User: What is the target, and where does the nanobody sit on it?

Target sequence: MFAGIEPEPVIEEEPVDQQPQSDKPVGANNGVVKWFSTDKGYGFIQDDDGSEVFVHFRSIVGEGRRILREGQNVTFDVVTSDKGPQADNVRGA

Starting nanobody: EVQLVESGGGLVQAGESLRLSCAASGSVASFYGSGWYRQPPGKQREGVAAIFGDIFTLYAESVKGRFAISKANAKNTVYLQMNSLRPEDTAVYYCKVDTSGDDYWGQGTQVTVSS

Predicted starting complex, target first:
């Protein structure tokens, strides 16, 4: 049990029926998924600008199973916090 | 298989600092995440700090601002810098790593903080 140190999305969690699907415009960043663990629900995106950005499954836009695959092209926004840069509004490209 | 060896524990006075080290037999650059957990006397094991990839860090609220996790990929080592130690930080501290395969735990190092 990993209380207090498991990754969480940058945005507050909302009930599934209240999550906005796609009100935001397509993110300005492009990248390629470096790896994503379906068991743990997180991974990293290699941004085209050379940086690496953490992604949590709840930040993936879409219906159904929120997963990414290694090598998948994505668009996203970057949110910066004291934890480090994190992806939001993540979509397959 | 990954083996983890913690070191750096000991007995210190409140307000002092310690740095824990976790030497790994595998490449720490390839781990999905690395972290420190602790088990206070008579309590359940609890998370302390984690680093995911090279840069994304999480801390338990009780240690934020006092502890800092880091890793040195060239040395295959994960560190926990513990500053401003308090008696309630007394625990056995364990290193844990998450890989693309299994997760691995160290055997622990005792930290005792006296007032």
């Amino acid at each position: 049990m990993f209380a207090g140190i498991e990754p969480e999305p940058v945005i507050e969690e909302e009930p599934v029926d209240q999550q906005p699907q796609s009100d935001k415009p397509v993110g300005a960043n492009n990248g390629v998924v470096k790896w994503f663990s379906t068991d743990k629900g997180y991974g990293f995106i290699q941004d085209d600008d050379g940086s690496e950005v953490f992604v949590h499954f709840r930040s993936i836009v879409g219906e159904g199973r929120r997963i990414l695959r290694e090598g998948q092209n994505v668009t996203f926004d970057v949110v910066t916090s004291d934890k480090g840069p994190q992806a939001d509004n993540v979509r397959g490209a | 298989e990954v083996q983890l060896v913690e070191s750096g524990g000991g007995l210190v006075q409140a307000g002092e600092s310690l740095r824990l080290s976790c030497a790994a037999s595998g490449s720490v650059a390839s781990f999905y995440g690395s972290g420190w957990y602790r088990q206070p006397p008579g309590k359940q094991r609890e998370g302390v700090a984690a680093i995911f990839g090279d840069i994304f860090t999480l801390y338990a609220e009780s240690v934020k601002g006092r502890f800092a996790i880091s890793k040195a990929n060239a040395k295959n080592t994960v560190y926990l810098q513990m500053n401003s130690l308090r008696p309630e930080d007394t625990a056995v501290y364990y290193c844990k790593v998450d890989t693309s395969g299994d997760d691995y735990w160290g055997q622990g190092t005792q930290v005792t903080v006296s007032s």

Advisor: It is a cold-shock protein from Pseudomonadota. The site spans an aromatic strand surface (Trp35, Tyr42, Phe44, Phe54), loops bearing Lys40 and Lys83, and the N-terminal tail. Every structure, gain, loss and neutral effect here is a computational estimate rather than a measurement. Numbering is sequential along each chain, not an antibody scheme.

User: The first candidate has valine in place of Gly53 and tyrosine in place of Leu58, both in CDR2. What happens?

Advisor: Gly53 grazes the target's Phe44, while Leu58 rests against its Ile5, Glu6, Pro7 and Lys83. The pair is predicted to impair binding severely. No reliable pose emerges; either larger side chain might crowd the interface.

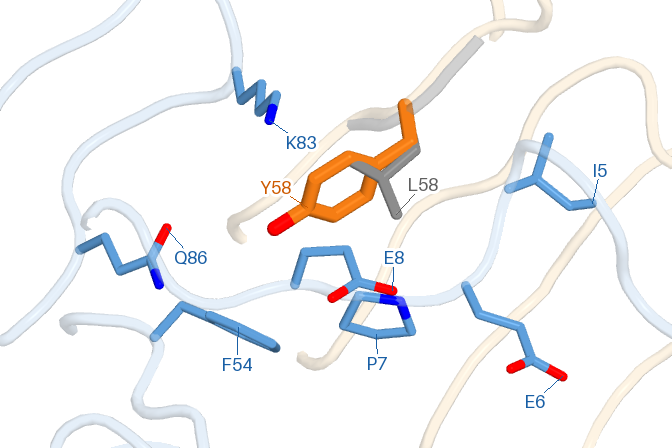
Tyrosine in place of Leu58, overlaid on the earlier pose near Ile5, Pro7 and Lys83, with the old side chain gray, the new orange and target residues blue. Only one of the repeated predictions is pictured each time, with dashes for its possible hydrogen bonds; the text follows the consensus of the predictions, so the two can differ.

User: What about phenylalanine in place of Thr57?

Advisor: Thr57 makes a backbone-to-backbone hydrogen bond with the target's Lys83. Predicted binding is essentially unchanged, so the mutation is not kept. The bond persists, as expected for one that needs no side chain.

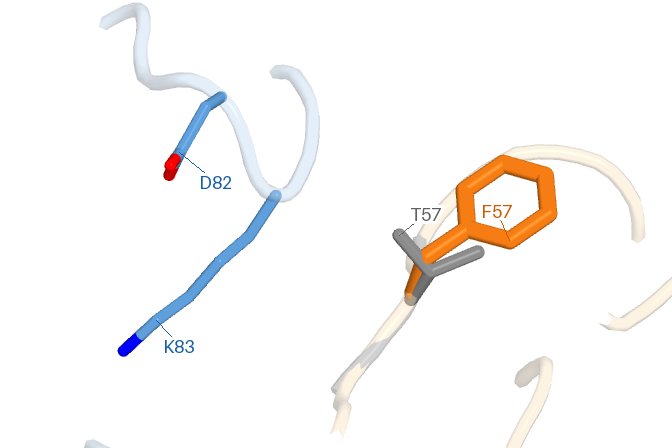
Phenylalanine in place of Thr57, beside the target's Asp82 and Lys83.

User: Threonine in place of Ile55, with glycine in place of Asp98?

Advisor: Ile55 touches the target's Pro85, and Asp98 in CDR3 forms a salt bridge with its Lys40. These mutations are predicted to weaken binding. The pose is uncertain, but losing either nonpolar surface or the charge pair could be responsible.

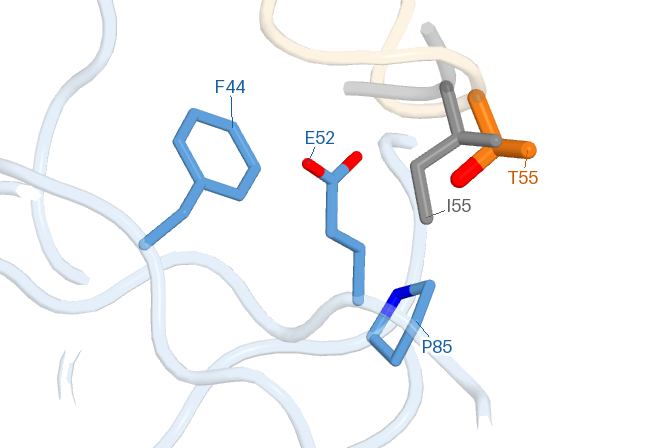
Threonine in place of Ile55, near the target's Phe44, Glu52 and Pro85.

User: Threonine in place of Tyr59, with glutamate in place of Asp103?

Advisor: Tyr59 brushes the target's Ile5, and Asp103 also pairs with Lys40. This candidate is predicted to destabilize the complex. Glutamate keeps the charge, but without a dependable pose the cause stays open.

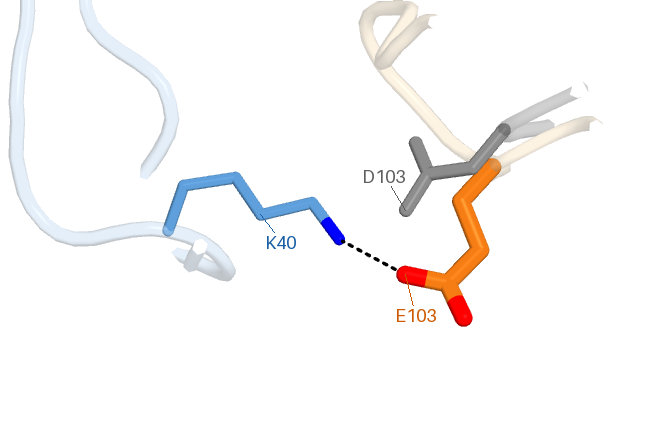
Glutamate in place of Asp103, near the target's Lys40.

User: Leucine in place of both Ile55 and Phe56?

Advisor: Ile55 meets the target's Pro85, while Phe56 lies against its Phe54, Lys83, Gly84 and Gln86. The change is predicted to weaken binding greatly, and no convincing pose results. Both positions remain hydrophobic, suggesting that shape matters at one or both.

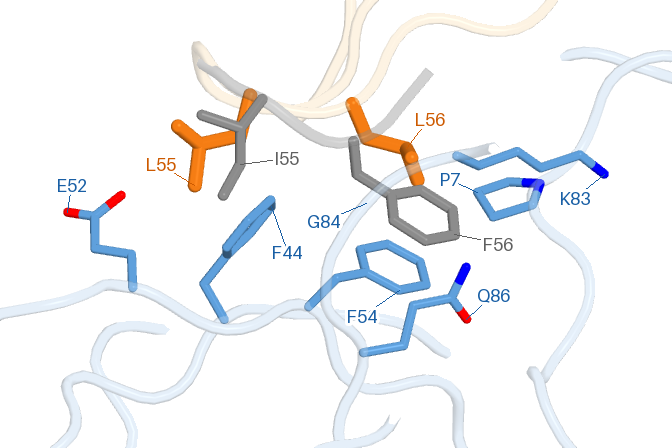
Leucine in place of Ile55 and Phe56, near the target's Phe44, Phe54 and Lys83.

User: Phenylalanine in place of Thr57 again, with glutamate in place of Asp98?

Advisor: Thr57 bonds to the target's Lys83 backbone, and Asp98 pairs with Lys40. Together the mutations are predicted to improve binding, making this the best design so far. Glu98 lies against Lys40 and hydrogen-bonds to the target's Tyr42, which the nanobody's Tyr32 now touches too. Since Phe57 alone is neutral, glutamate's longer reach probably helps, though the two may cooperate.

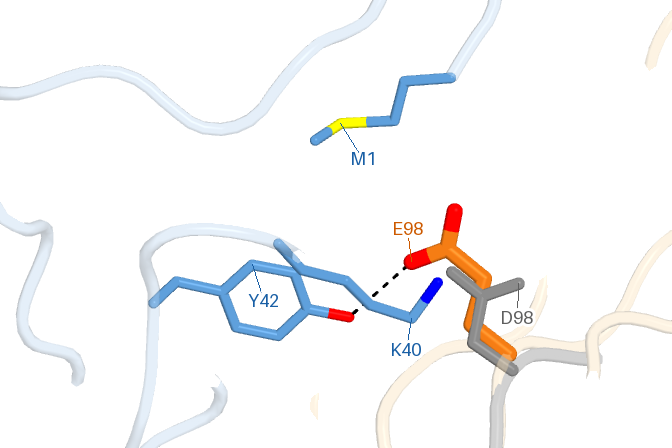
Glutamate in place of Asp98, near the target's Lys40 and Tyr42.

User: On that design, threonine in place of Phe56?

Advisor: Phe56 contacts the target's Phe54, Lys83, Gly84 and Gln86. This single mutation is predicted to destabilize the complex sharply. No trustworthy pose remains, plausibly because a small polar side chain cannot cover the surface the ring does.

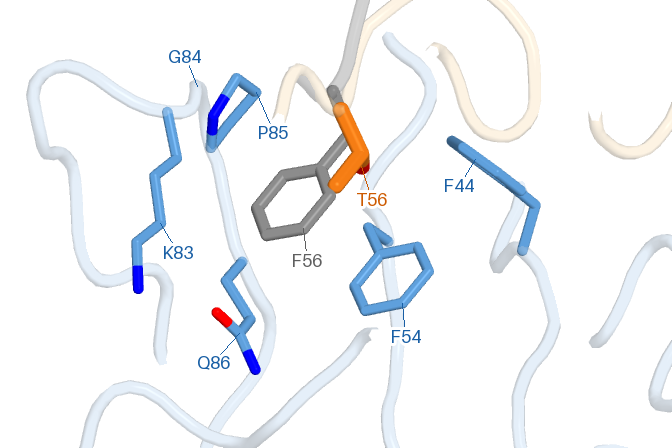
Threonine in place of Phe56, overlaid on the earlier pose near the target's Phe54, Lys83 and Gln86.

User: Histidine in place of Tyr32, in CDR1?

Advisor: Tyr32 leans on the target's Trp35, Ser37 and Tyr42. Histidine is predicted to strengthen binding and joins the best design so far. It keeps Trp35 and Tyr42 while giving up Ser37, so the smaller ring may fit those aromatics more comfortably.

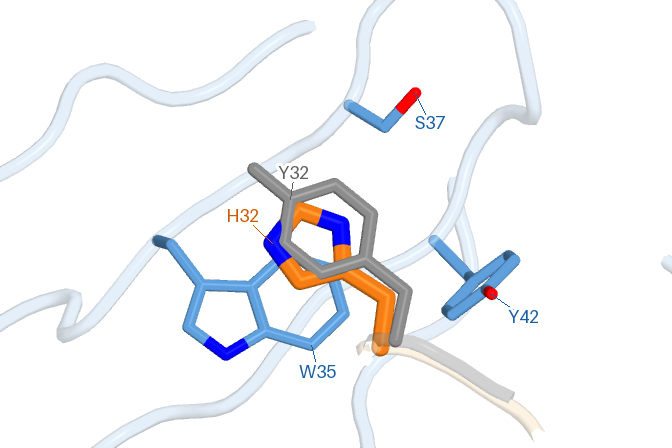
Histidine in place of Tyr32, near the target's Trp35, Ser37 and Tyr42.

User: Tyrosine in place of Phe52?

Advisor: The nanobody's Phe52 sits among the target's Phe2, Tyr42, Phe44 and Phe54. Predicted binding holds level, and phenylalanine stays. Tyrosine trades Phe2 for Pro7 but retains the other three, so its hydroxyl seems merely tolerated.

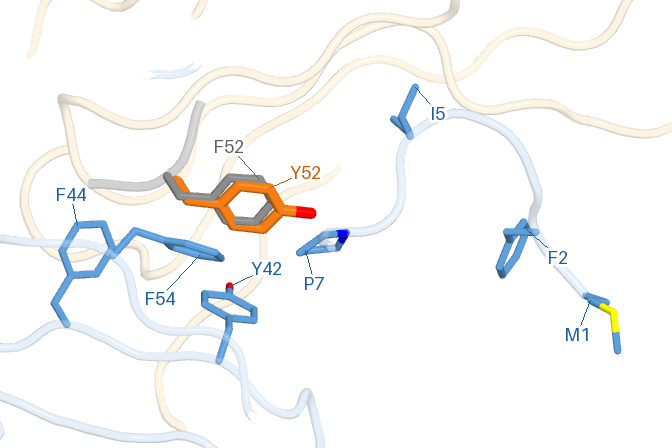
Tyrosine in place of Phe52, near the target's Pro7, Tyr42, Phe44 and Phe54.

User: And arginine in place of Ser30, alongside tyrosine in place of Phe52?

Advisor: Ser30 has no lasting target contact, while Phe52 occupies that aromatic cluster. The combination is predicted to impair binding. Arg30 reaches the target's Trp35, and Tyr52 hydrogen-bonds to its Phe2 backbone. These gains do not explain the loss, but tyrosine's neutrality alone casts suspicion on arginine.

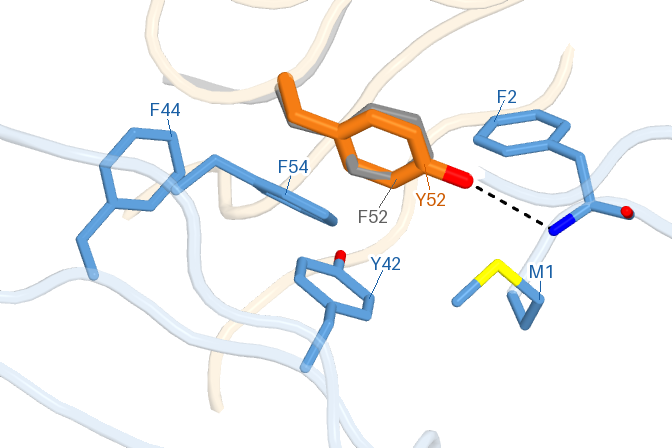
Tyrosine in place of Phe52, near the target's Phe2, Tyr42, Phe44 and Phe54.

User: Methionine in place of Phe52?

Advisor: Phe52 again starts against the target's Phe2, Tyr42, Phe44 and Phe54. The mutation is predicted to leave binding about the same and is not adopted. Methionine reaches the same residues, suggesting that a flexible hydrophobic chain can substitute for the ring.

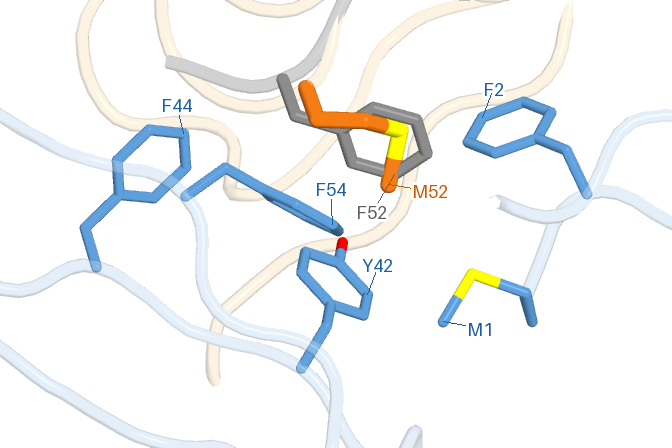
Methionine in place of Phe52, near the target's Phe2, Tyr42, Phe44 and Phe54.

User: Valine in place of Leu58?

Advisor: Leu58 here touches the target's Ile5, Glu6 and Lys83. Little change in binding is predicted, so leucine remains. Valine keeps only Ile5, hinting that the other contacts are dispensable.

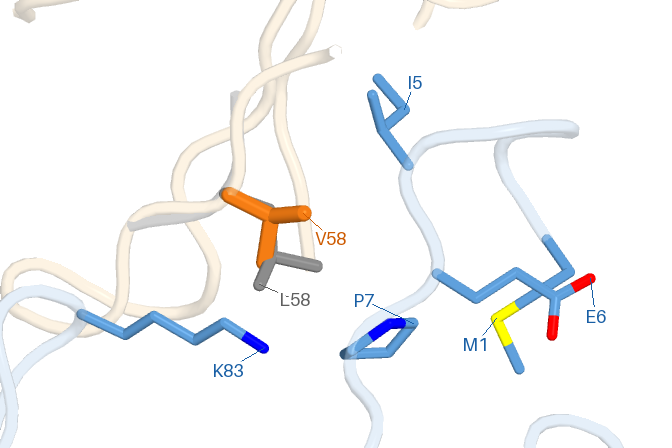
Valine in place of Leu58, near the target's Ile5, Glu6 and Lys83.

User: Tyrosine in place of Lys96, with valine in place of Glu98?

Advisor: Both original residues touch the target's Phe2, and Glu98 also meets Lys40 and hydrogen-bonds to Tyr42. This candidate is predicted to weaken binding. Tyr96 retains Phe2 and Val98 retains Lys40, but the hydrogen bond and negative charge disappear. That may be the cost, although neither mutation is tested alone.

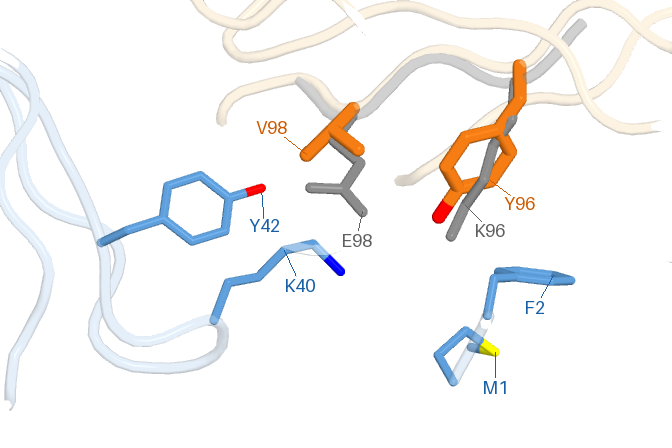
Tyrosine in place of Lys96 and valine in place of Glu98, near the target's Phe2, Lys40 and Tyr42.

User: Alanine in place of both Gly33 and Ser34?

Advisor: Both skim the target's Phe2, and Gly33 also skims Tyr42. The pair is predicted to stabilize the complex, giving a new best design so far. Ala33 only grazes Tyr42 and Ala34 has no persistent contact, so contacts do not explain the gain. The alanines might steady CDR1.

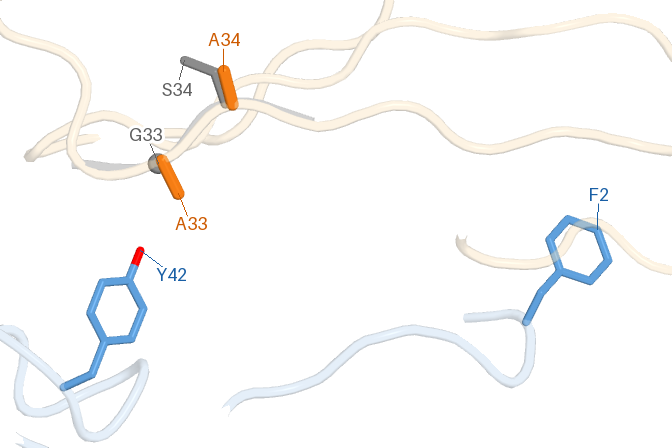
Alanine in place of Gly33 and Ser34, near the target's Phe2 and Tyr42.

User: Isoleucine in place of Leu58?

Advisor: Leu58 now meets the target's Ile5, Glu6, Pro7 and Lys83. The predicted effect is neutral, and the mutation is dropped. Isoleucine holds Ile5 and Pro7, consistent with this spot accepting several branched aliphatic side chains.

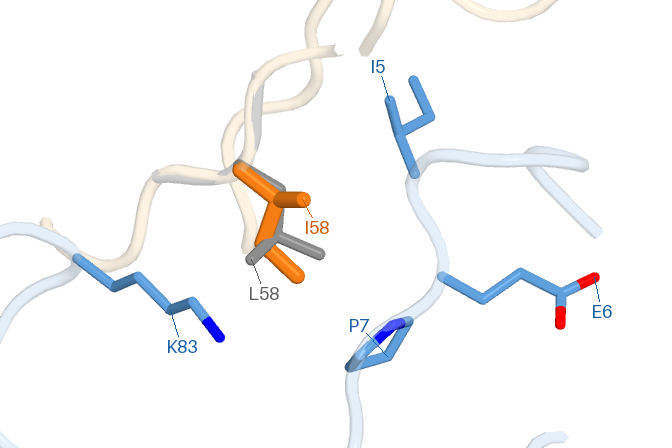
Isoleucine in place of Leu58, near the target's Ile5 and Pro7.

User: Arginine in place of Ser30, with leucine in place of Ile55?

Advisor: Ser30 has no regular partner, whereas Ile55 now nestles against the target's Phe44, Glu52 and Pro85. These mutations are predicted to impair binding heavily. Arg30 touches the target's Trp35 but approaches its positively charged Lys34, while Leu55 loses Phe44 and makes only glancing contacts. Repulsion and looser packing could both contribute.

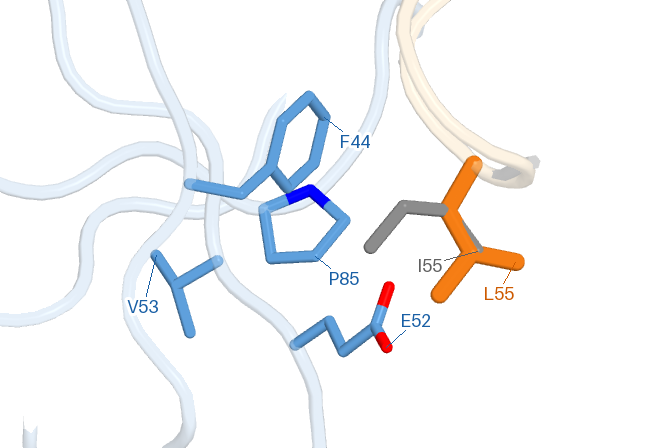
Leucine in place of Ile55, near the target's Phe44, Glu52 and Pro85.

User: Tryptophan in place of Phe52?

Advisor: Phe52 currently contacts the target's Pro7, Tyr42, Phe44 and Phe54. Tryptophan is predicted to destabilize the complex greatly. It keeps these partners and adds Ile5 and Glu6, so contacts alone do not explain the loss. With tyrosine and methionine tolerated, the double ring is probably too bulky.

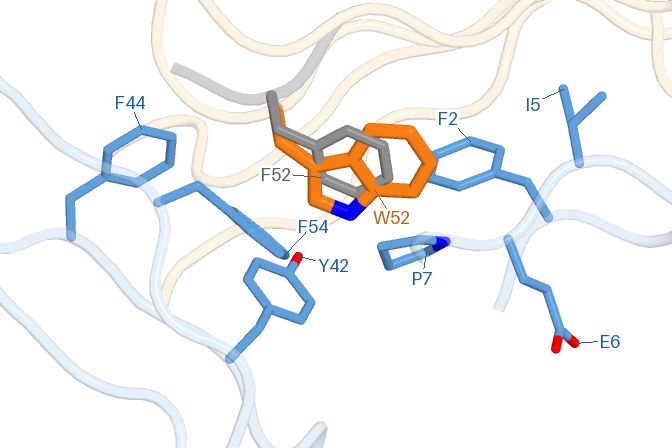
Tryptophan in place of Phe52, near the target's Ile5, Pro7, Tyr42, Phe44 and Phe54.

User: Serine in place of Leu58, with leucine in place of Asp103?

Advisor: Leu58 lies along the target's tail and Lys83, and Asp103 forms a salt bridge with Lys40. The candidate is predicted to weaken binding drastically, leaving no credible pose. Losing hydrophobic contact, the charge pair or both may be responsible.

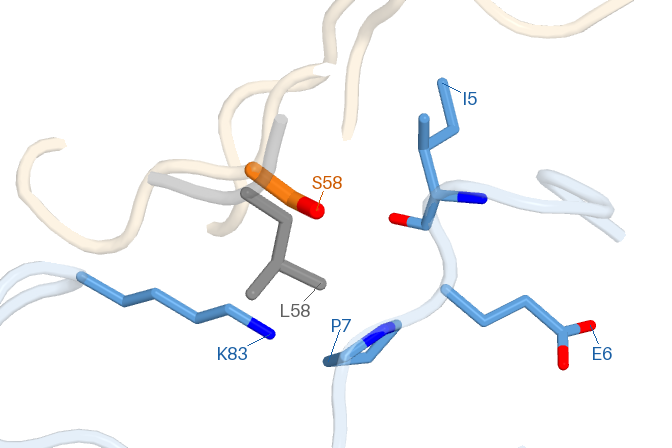
Serine in place of Leu58, near the target's Ile5, Glu6, Pro7 and Lys83.

User: Which design is best overall?

Advisor: The one carrying His32, Ala33, Ala34, Phe57 and Glu98: EVQLVESGGGLVQAGESLRLSCAASGSVASFHAAGWYRQPPGKQREGVAAIFGDIFFLYAESVKGRFAISKANAKNTVYLQMNSLRPEDTAVYYCKVETSGDDYWGQGTQVTVSS

It is predicted to bind much more strongly than the starting nanobody, though its modelled interface is only moderately certain.

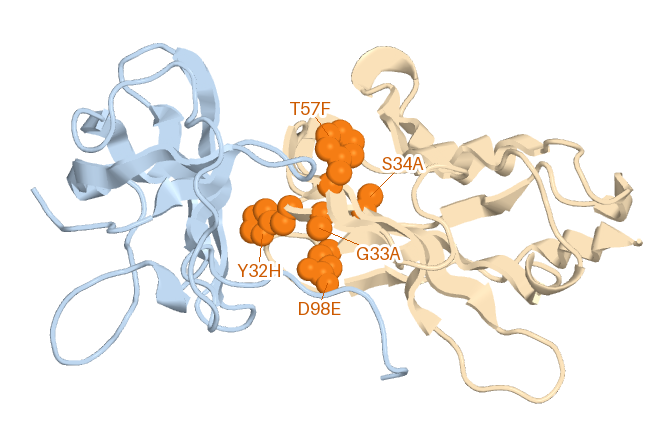
The final complex, with the target pale blue, the nanobody pale orange and side chains that differ from the start as orange spheres.

User: What does this target want from a binder?

Advisor: The predictions favor a well-fitted hydrophobic CDR2 over the target's aromatic surface and tail: phenylalanine at 56, phenylalanine, tyrosine or methionine at 52, and leucine, isoleucine or valine at 58. Position 57 contributes a backbone bond to the target's Lys83. In CDR1, they favor histidine at 32, facing the target's Trp35 and Tyr42, followed by two alanines. Ile55 and the acidic Glu98 and Asp103, both paired with the target's Lys40, look worth keeping, although that evidence comes from double mutations.

They argue against tryptophan at 52 and threonine at 56 and, less conclusively, against arginine at 30 or removing the negative charges facing Lys40.